Biochemist: The target is a carrier domain-containing protein from Polyangiaceae, possibly just one domain of it, and the binder is a 91-residue minibinder.

Target sequence: MSTATTESTIRKFLVTSFGYRGATEDLGADVHLLDQGILDSTAVLEIVSYLESDLGIQVADEEMVPENFGSIARLTAYVENKKNGAS

Starting binder: SIGRYMQLVKFGFAATKFMIERQAPKLSKKELRKFAEKEKKKLQKEIGSVIRMAEAAGFPSEEDREAFFSLVEKESKDFDAFLKRELKNPN

This is the structural model for those sequences.
């Protein structure tokens, strides 16, 4: 699966699930999700549930950090790394 | 697992510190204090929710329960120290 497909899938999930109000393009890949009011502890759990159930990614507890989840780009890279086993 | 809930606690405190740090250069000390109080209140509700989820899932042992609440206490103390530094107690 391509990185662009993964990014698009993640963006759609975030917009749909968390009540995004701006145009889809305004939620750029590098935008901090914390600044958008999207990302808190309960949102992280929902994101993890989505990754595990819908994308088949296992999320280790120590991987639940802002570096991995803080933007669409970071989350996309995290998912791609988990799928490919690349570091 | 209990590790997941412990990580969610850490995440909540870290994210809140990040939000306050991002606002600090944009706001007066009075405005920042008000913003930080609002964010602390939201964080307390957030952490309360994580605690309830952990309790509902059940702690595997008393050691795990103690570790979880020790973490919550440590993070809370660290957060209060962070706020003191960011606000530079004007009183």
């Amino acid at each position: 699966m391509s990185t662009a497909t993964t990014e698009s899938t993640i963006r759609k999930f975030l917009v749909t699930s968390f009540g995004y109000r701006g145009a889809t393009e305004d939620l750029g890949a590098d935008v901090h999700l914390l600044d958008q009011g999207i990302l808190d502890s309960t949102a992280v759990l929902e994101i993890v549930s989505y990754l595990e159930s819908d994308l088949g990614i296992q999320v280790a507890d120590e991987e639940m950090v802002p570096e991995n989840f803080g933007s669409i780009a970071r989350l996309t890279a995290y998912v791609e790394n988990k799928k490919n086993g690349a570091s | 697992s209990i590790g997941r809930y412990m990580q969610l606690v850490k995440f909540g405190f870290a994210a809140t510190k990040f939000m306050i740090e991002r606002q600090a250069p944009k706001l007066s000390k009075k405005e920042l204090r008000k913003f930080a109080e609002k964010e602390k209140k939201k964080l307390q509700k957030e952490i309360g929710s994580v605690i309830r989820m952990a309790e509902a899932a059940g702690f595997p042992s008393e050691e795990d329960r103690e570790a979880f609440f020790s973490l919550v206490e440590k993070e809370s103390k660290d957060f209060d120290a962070f706020l003191k530094r960011e606000l530079k107690n004007p009183n």

Where is the site?

Structural biologist: It spans helices and loops of the target, with hydrophobic residues such as Leu34, Val44, Leu45 and Met64 among polar ones such as Asp40, Ser41 and Asp61. The binder faces it with its first two helices. All structures and binding outcomes here are computed, not measured.

Biochemist: Take F11E with F18R. In the binder's first helix, Phe11 lies against the target's Leu39, Asp40, Val44, Val65 and Pro66, and Phe18 against His32 and Leu34. Weaker or stronger than the parent, meaning the best design so far?

Structural biologist: Much weaker, by prediction, and no reliable bound arrangement emerges. Putting a carboxylate on a largely hydrophobic patch beside Asp40 is probably costly, though either edit could contribute.

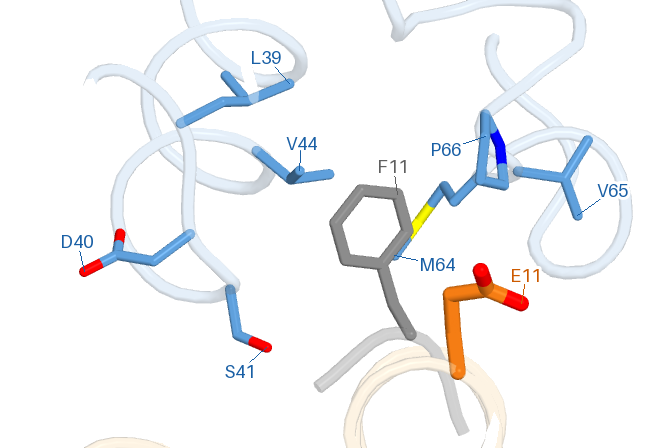
F11E near target Leu39, Val44 and Pro66, with the old side chain gray, the new one orange and target residues blue. The close-ups each come from a single predicted structure, whose polar contacts are dashed; a bond that most other predictions lack is treated as absent in the text.

Biochemist: Now Q7I with E46Q. Binder Gln7 touches target Asp61 and Met64, hydrogen-bonding to the latter's backbone. Glu46, in the second helix, sits by Asp40 and hydrogen-bonds to Ser41's side chain and backbone. Does this variant weaken or strengthen the association?

Structural biologist: It is predicted to weaken it, leaving the binder's placement uncertain. Isoleucine's side chain cannot hydrogen-bond, and glutamine changes the pattern of donors and acceptors, but the two effects cannot be separated.

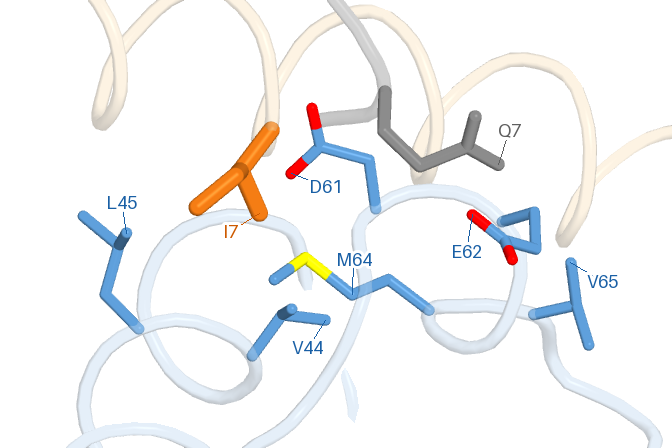
Q7I beside target Asp61, Glu62 and Met64.

Biochemist: How does the binder compare with the parent when F11H alone replaces the phenyl ring on the target's Val44 patch?

Structural biologist: It is expected to bind more weakly, again without a trustworthy docked structure. Histidine is aromatic, but probably too small and polar for that surface.

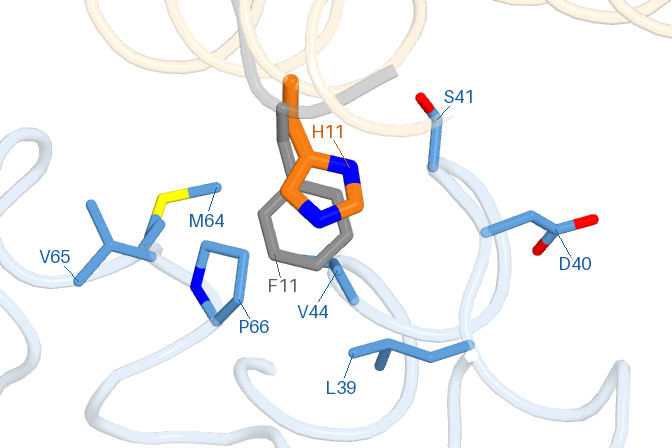
F11H among target Leu39, Val44, Val65 and Pro66.

Biochemist: What happens to binding with F11L, at that same patch?

Structural biologist: Predicted binding deteriorates, and the model cannot place the binder with confidence. Hydrophobicity alone seems insufficient, so phenylalanine's size and flat shape probably matter too.

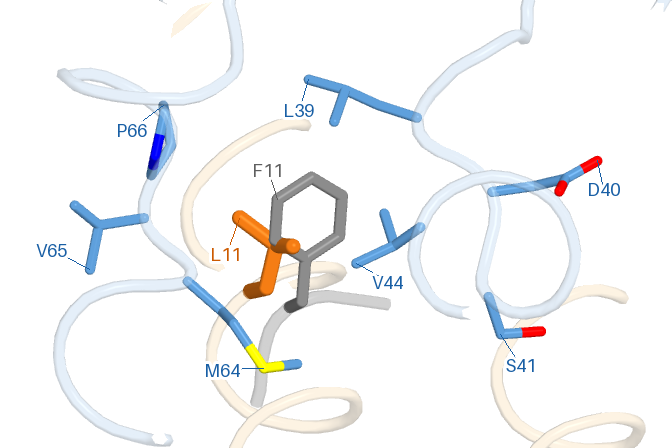
F11L facing target Leu39, Val44 and Pro66.

Biochemist: Binder Gly12 only grazes target Ser41, and Arg65, in the third helix, has no lasting contact. Would G12F with R65E be a step backward?

Structural biologist: No, a predicted step forward, and this variant becomes the parent. Phe12 rests on the target's Leu39, Asp40 and Ser41, while Glu65 stays off the interface. Binder Phe11 trades Leu39 for Phe69, Ala15 reaches Pro66, and Leu8 loses a backbone hydrogen bond to Ser41. The new ring plausibly fills space that glycine leaves empty, though the edits are not isolated.

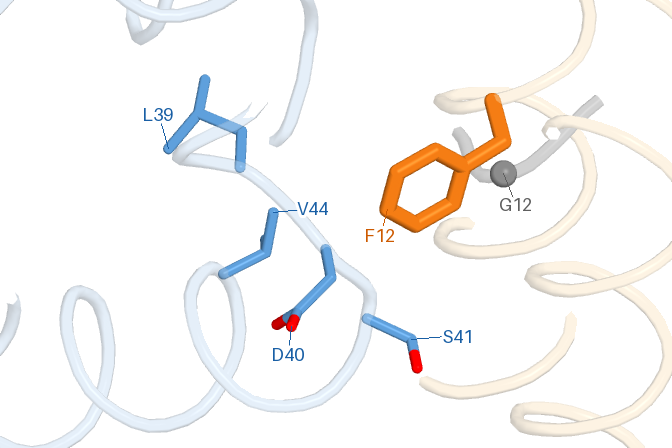
G12F beside target Leu39, Asp40, Ser41 and Val44.

Biochemist: Arg4, early in the binder's first helix, forms salt bridges with target Glu52 and Asp61, hydrogen-bonds to Val59's backbone and lies along Leu45 and Met64. Weaker or stronger with R4I?

Structural biologist: Weaker, in the prediction. Ile4 keeps the Leu45 and Met64 packing but none of the polar interactions, suggesting that this acidic corner favors arginine's charged tip.

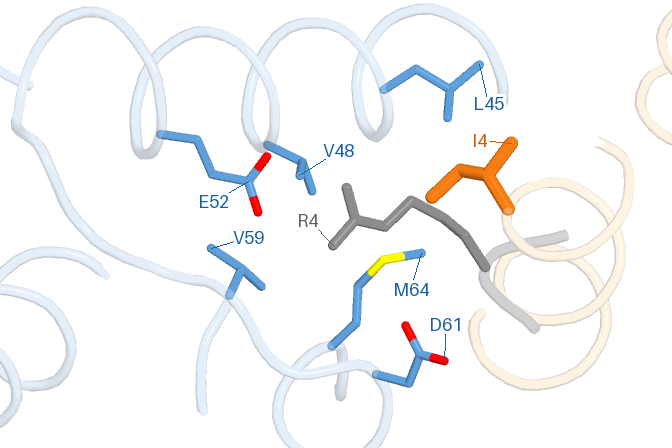
R4I near target Leu45, Glu52, Asp61 and Met64.

Biochemist: Binder Glu46 still touches target Asp40 and hydrogen-bonds to Ser41. Does E46L weaken or strengthen the association?

Structural biologist: It weakens the modelled association. Leu46 still meets Asp40, and its backbone bonds to Ser41, but its side chain cannot. Losing the carboxylate's hydrogen bonds probably costs more than removing an acid beside Asp40 gains.

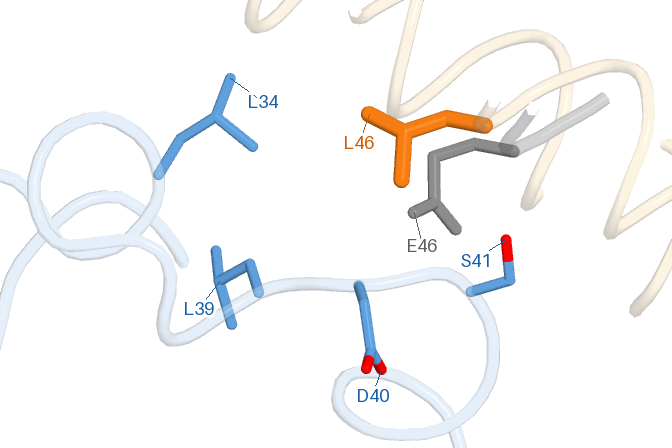
E46L next to target Asp40 and Ser41.

Biochemist: Ser49, in the binder's second helix, also hydrogen-bonds to target Ser41, while Pro90, near the binder's end, makes no regular contact. Describe how S49N with P90H compares with the parent.

Structural biologist: It is predicted to bind about as well, so the parent stays. Asn49 scarcely reaches Ser41, and His90 does not engage the target. Binder Arg22 gains a salt bridge with Asp30. The Ser49 hydrogen bond appears dispensable, or its loss is offset.

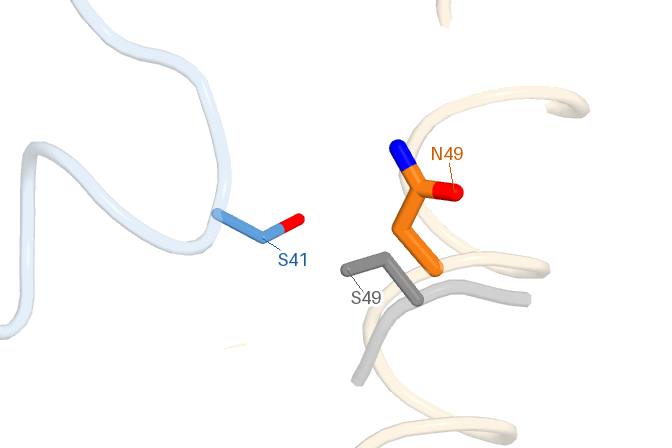
S49N beside target Ser41.

Biochemist: Gly3, in the binder's first helix, just brushes target Asp61, as Val50 in the second does Ser41. What happens with G3R and V50P?

Structural biologist: Predicted binding improves greatly, and both edits carry forward. Neither new residue touches more than before, so their own contacts do not explain it. Elsewhere, binder Phe12 gains Leu34 and Val44, Phe11 regains Leu39, and Ala15 leaves Leu34. Arginine might favor the acidic surroundings, or proline, which disrupts helices, might reseat the binder, but both ideas are conjecture.

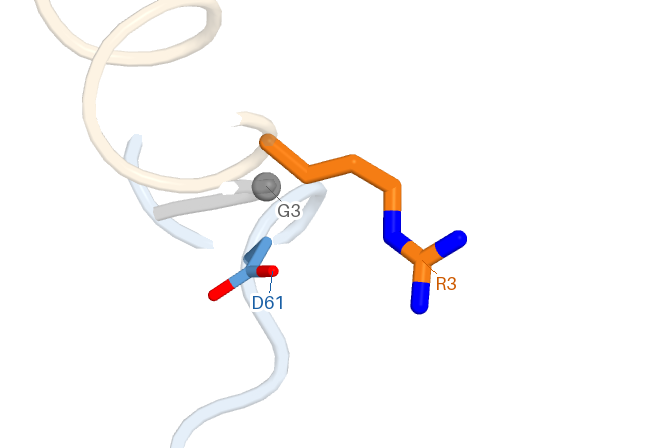
G3R near target Asp61.

Biochemist: In this parent, binder Phe18 lies against target Pro66 and Glu67. Would F18Q be a step backward?

Structural biologist: No, the prediction makes it a step forward, giving a new parent. Gln18 hydrogen-bonds to Glu67, and binder Arg22 gains a hydrogen bond to His32. An amide probably suits this polar edge better than a phenyl ring does.

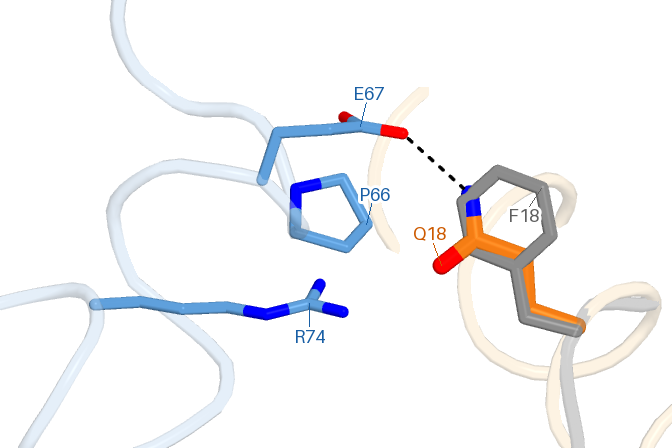
F18Q near target Pro66, Glu67 and Arg74.

Biochemist: Binder Phe11 now covers target Leu39, Val44, Met64, Val65, Pro66 and Phe69, while Phe12 covers Leu34, Leu39, Asp40, Ser41 and Val44. Weaker or stronger with F11S and F12Y?

Structural biologist: Far weaker, as computed. Ser11 offers only a hydrogen bond to Met64's backbone, and Tyr12 keeps just Leu34 and Asp40. Binder Gln7 and Glu46 lose their hydrogen bonds too. The hydrophobic center seems to come apart, though tyrosine's share in that is unknown.

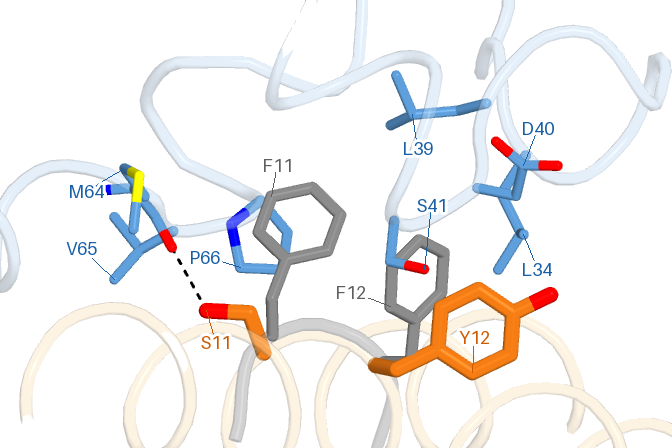
F11S and F12Y with target Leu34, Asp40, Met64 and Pro66.

Biochemist: F11I changes the ring on that same patch, and E46D shortens the binder side chain bonded to target Ser41. Together, do they weaken or strengthen the association?

Structural biologist: They are predicted to weaken it greatly. Ile11 keeps Met64, Val65 and Pro66 and adds Leu34, but loses Leu39, Val44 and Phe69. Asp46 hardly reaches Ser41. Both replacements look too short for the original contacts, and either may be responsible.

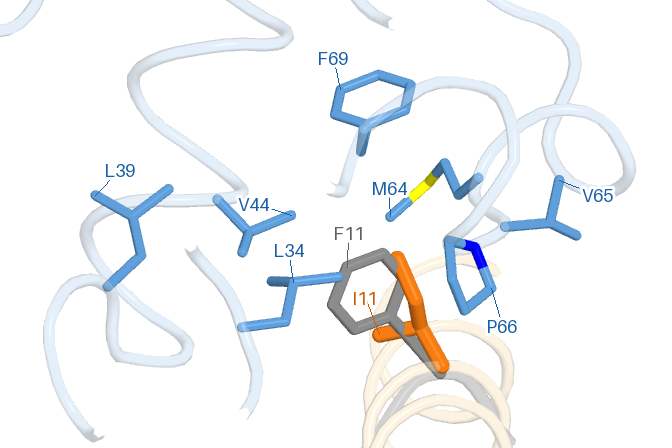
F11I among target Leu34, Val44, Met64, Pro66 and Phe69.

Biochemist: Arg22, late in the binder's first helix, hydrogen-bonds to target His32 and forms a salt bridge with Asp35. How does R22A compare with the parent when joined by E46M at the Ser41 contact?

Structural biologist: That variant is expected to bind much more weakly. Ala22 loses touch with the target, and Met46 leans on Leu34 instead of bonding to Ser41. Binder Gln18 gains a hydrogen bond to Arg74, but Arg4 loses its bridge to Glu52. Giving up two polar anchors together probably explains the drop.

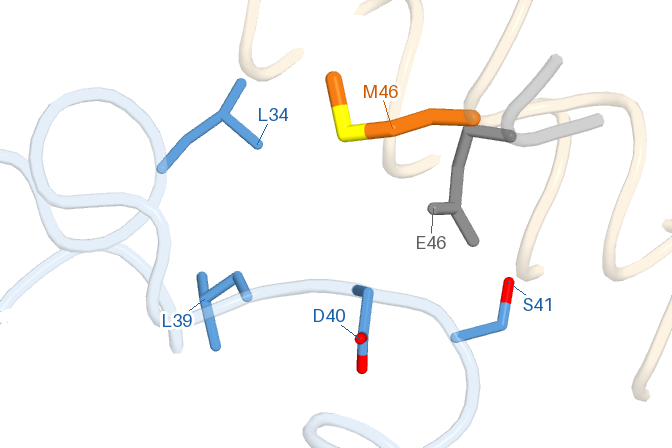
E46M near target Leu34, Asp40 and Ser41.

Biochemist: What happens with R4N and E46D, where the binder's arginine bridges target Glu52 and Asp61 and its glutamate bonds to Ser41?

Structural biologist: Binding deteriorates in the model. Asn4 only skims Asp61 and Met64, and Asp46 bonds to Ser41 through its own backbone alone. Polarity without reach seems inadequate, although the pairing hides each edit's cost.

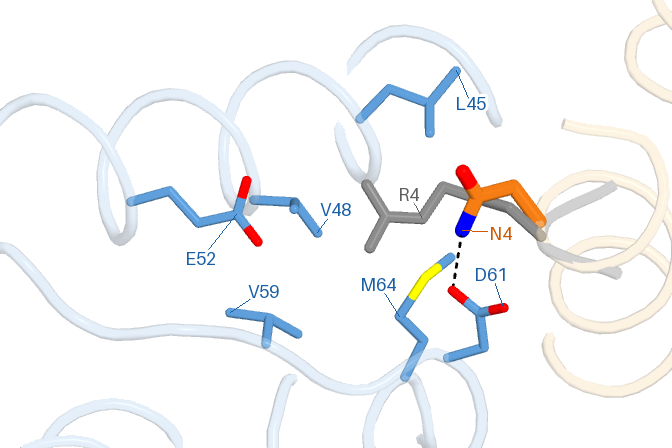
R4N facing target Glu52, Asp61 and Met64.

Biochemist: Arg52, in the binder's second helix, has no persistent contact with the target. Would R52S be a step backward?

Structural biologist: No, the prediction is more like standing still, and the edit is not kept. Ser52 makes no lasting contact either, which is presumably why it matters so little.

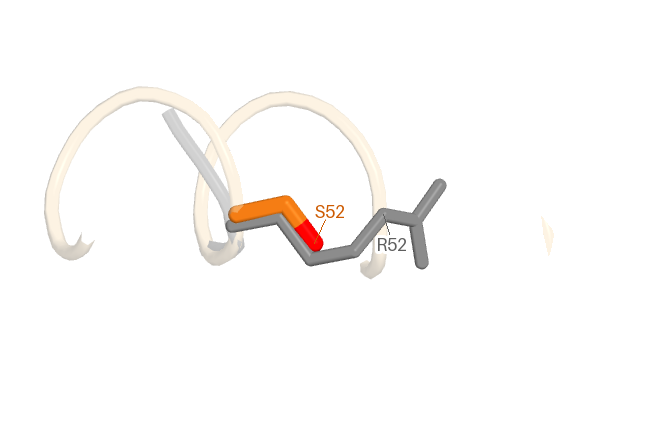
R52S, with no target residue close enough to be drawn.

Biochemist: F12G and P50V restore two starting residues. Binder Phe12 spans target Leu34, Leu39, Asp40, Ser41 and Val44, while Pro50 grazes Ser41. Weaker or stronger?

Structural biologist: Much weaker, by prediction. Gly12 loses all that packing, Val50 remains marginal, and binder Glu46 loses a hydrogen bond to Ser41. This fits an important role for Phe12, but removing the proline could matter as well.

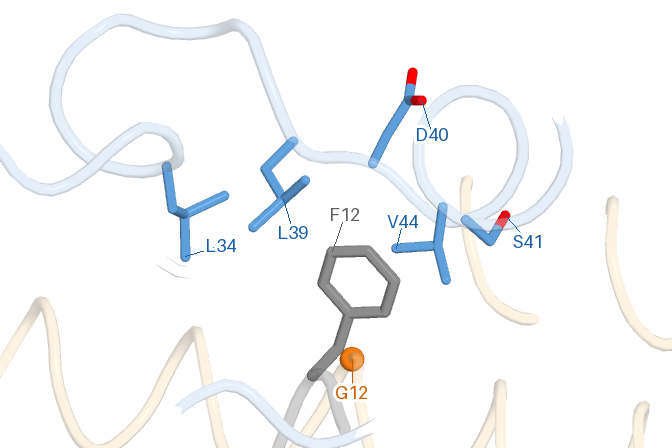
F12G beside target Leu34, Leu39, Asp40 and Val44.

Biochemist: Binder Glu46 bonds to target Ser41 while sitting near the like charge of Asp40. Does E46Y weaken or strengthen the association?

Structural biologist: It weakens the predicted association. Tyr46 lies against Leu34 and Asp40, with only its backbone bonding to Ser41. As with leucine, packing apparently cannot replace glutamate's hydrogen bonds.

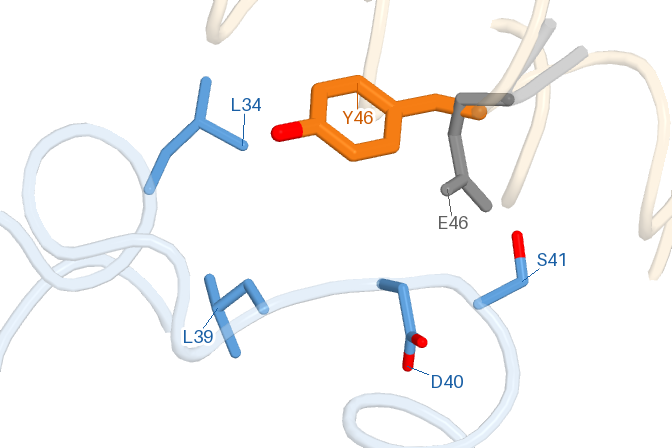
E46Y near target Leu34, Asp40 and Ser41.

Biochemist: Which design is best overall?

Structural biologist: The one carrying G3R, G12F, F18Q, V50P and R65E. It is predicted to bind far better than the starting binder, with a confidently modelled interface.

Its sequence: SIRRYMQLVKFFFAATKQMIERQAPKLSKKELRKFAEKEKKKLQKEIGSPIRMAEAAGFPSEEDEEAFFSLVEKESKDFDAFLKRELKNPN

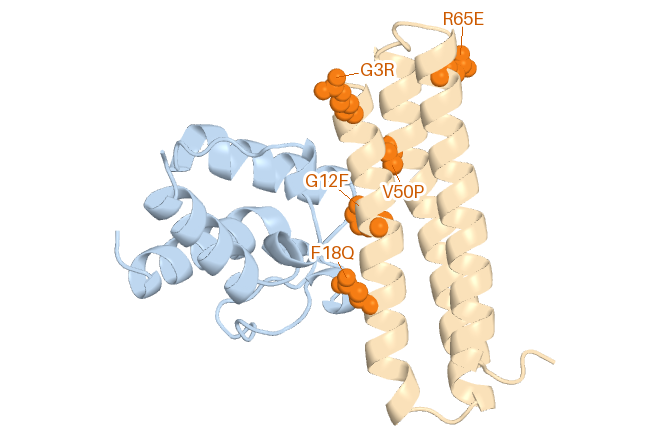
The whole final complex, with the target pale blue, the binder pale orange and side chains that differ from the start as orange spheres.

Biochemist: So what does this target want from a binder?

Structural biologist: The predictions favor a hydrophobic center on the first helix. Binder Phe11 covers the target's Val44, Val65, Pro66 and Phe69, with Phe12 on Leu34 and Leu39, and Leu8 on Leu45 and Met64.

Around it they favor long polar side chains: binder Arg4 for target Glu52 and Asp61, Gln18 for Glu67, and Glu46 for Ser41, despite nearby Asp40. Binder Gln7 at Met64's backbone and Arg22 at His32 and Asp35 also look worth keeping, though neither is changed alone. Arg3 and Pro50 are favored as a pair, for unclear reasons.

The predictions argue against smaller or polar residues at binder position 11, and against trading Arg4 or Glu46 for shorter or hydrophobic side chains.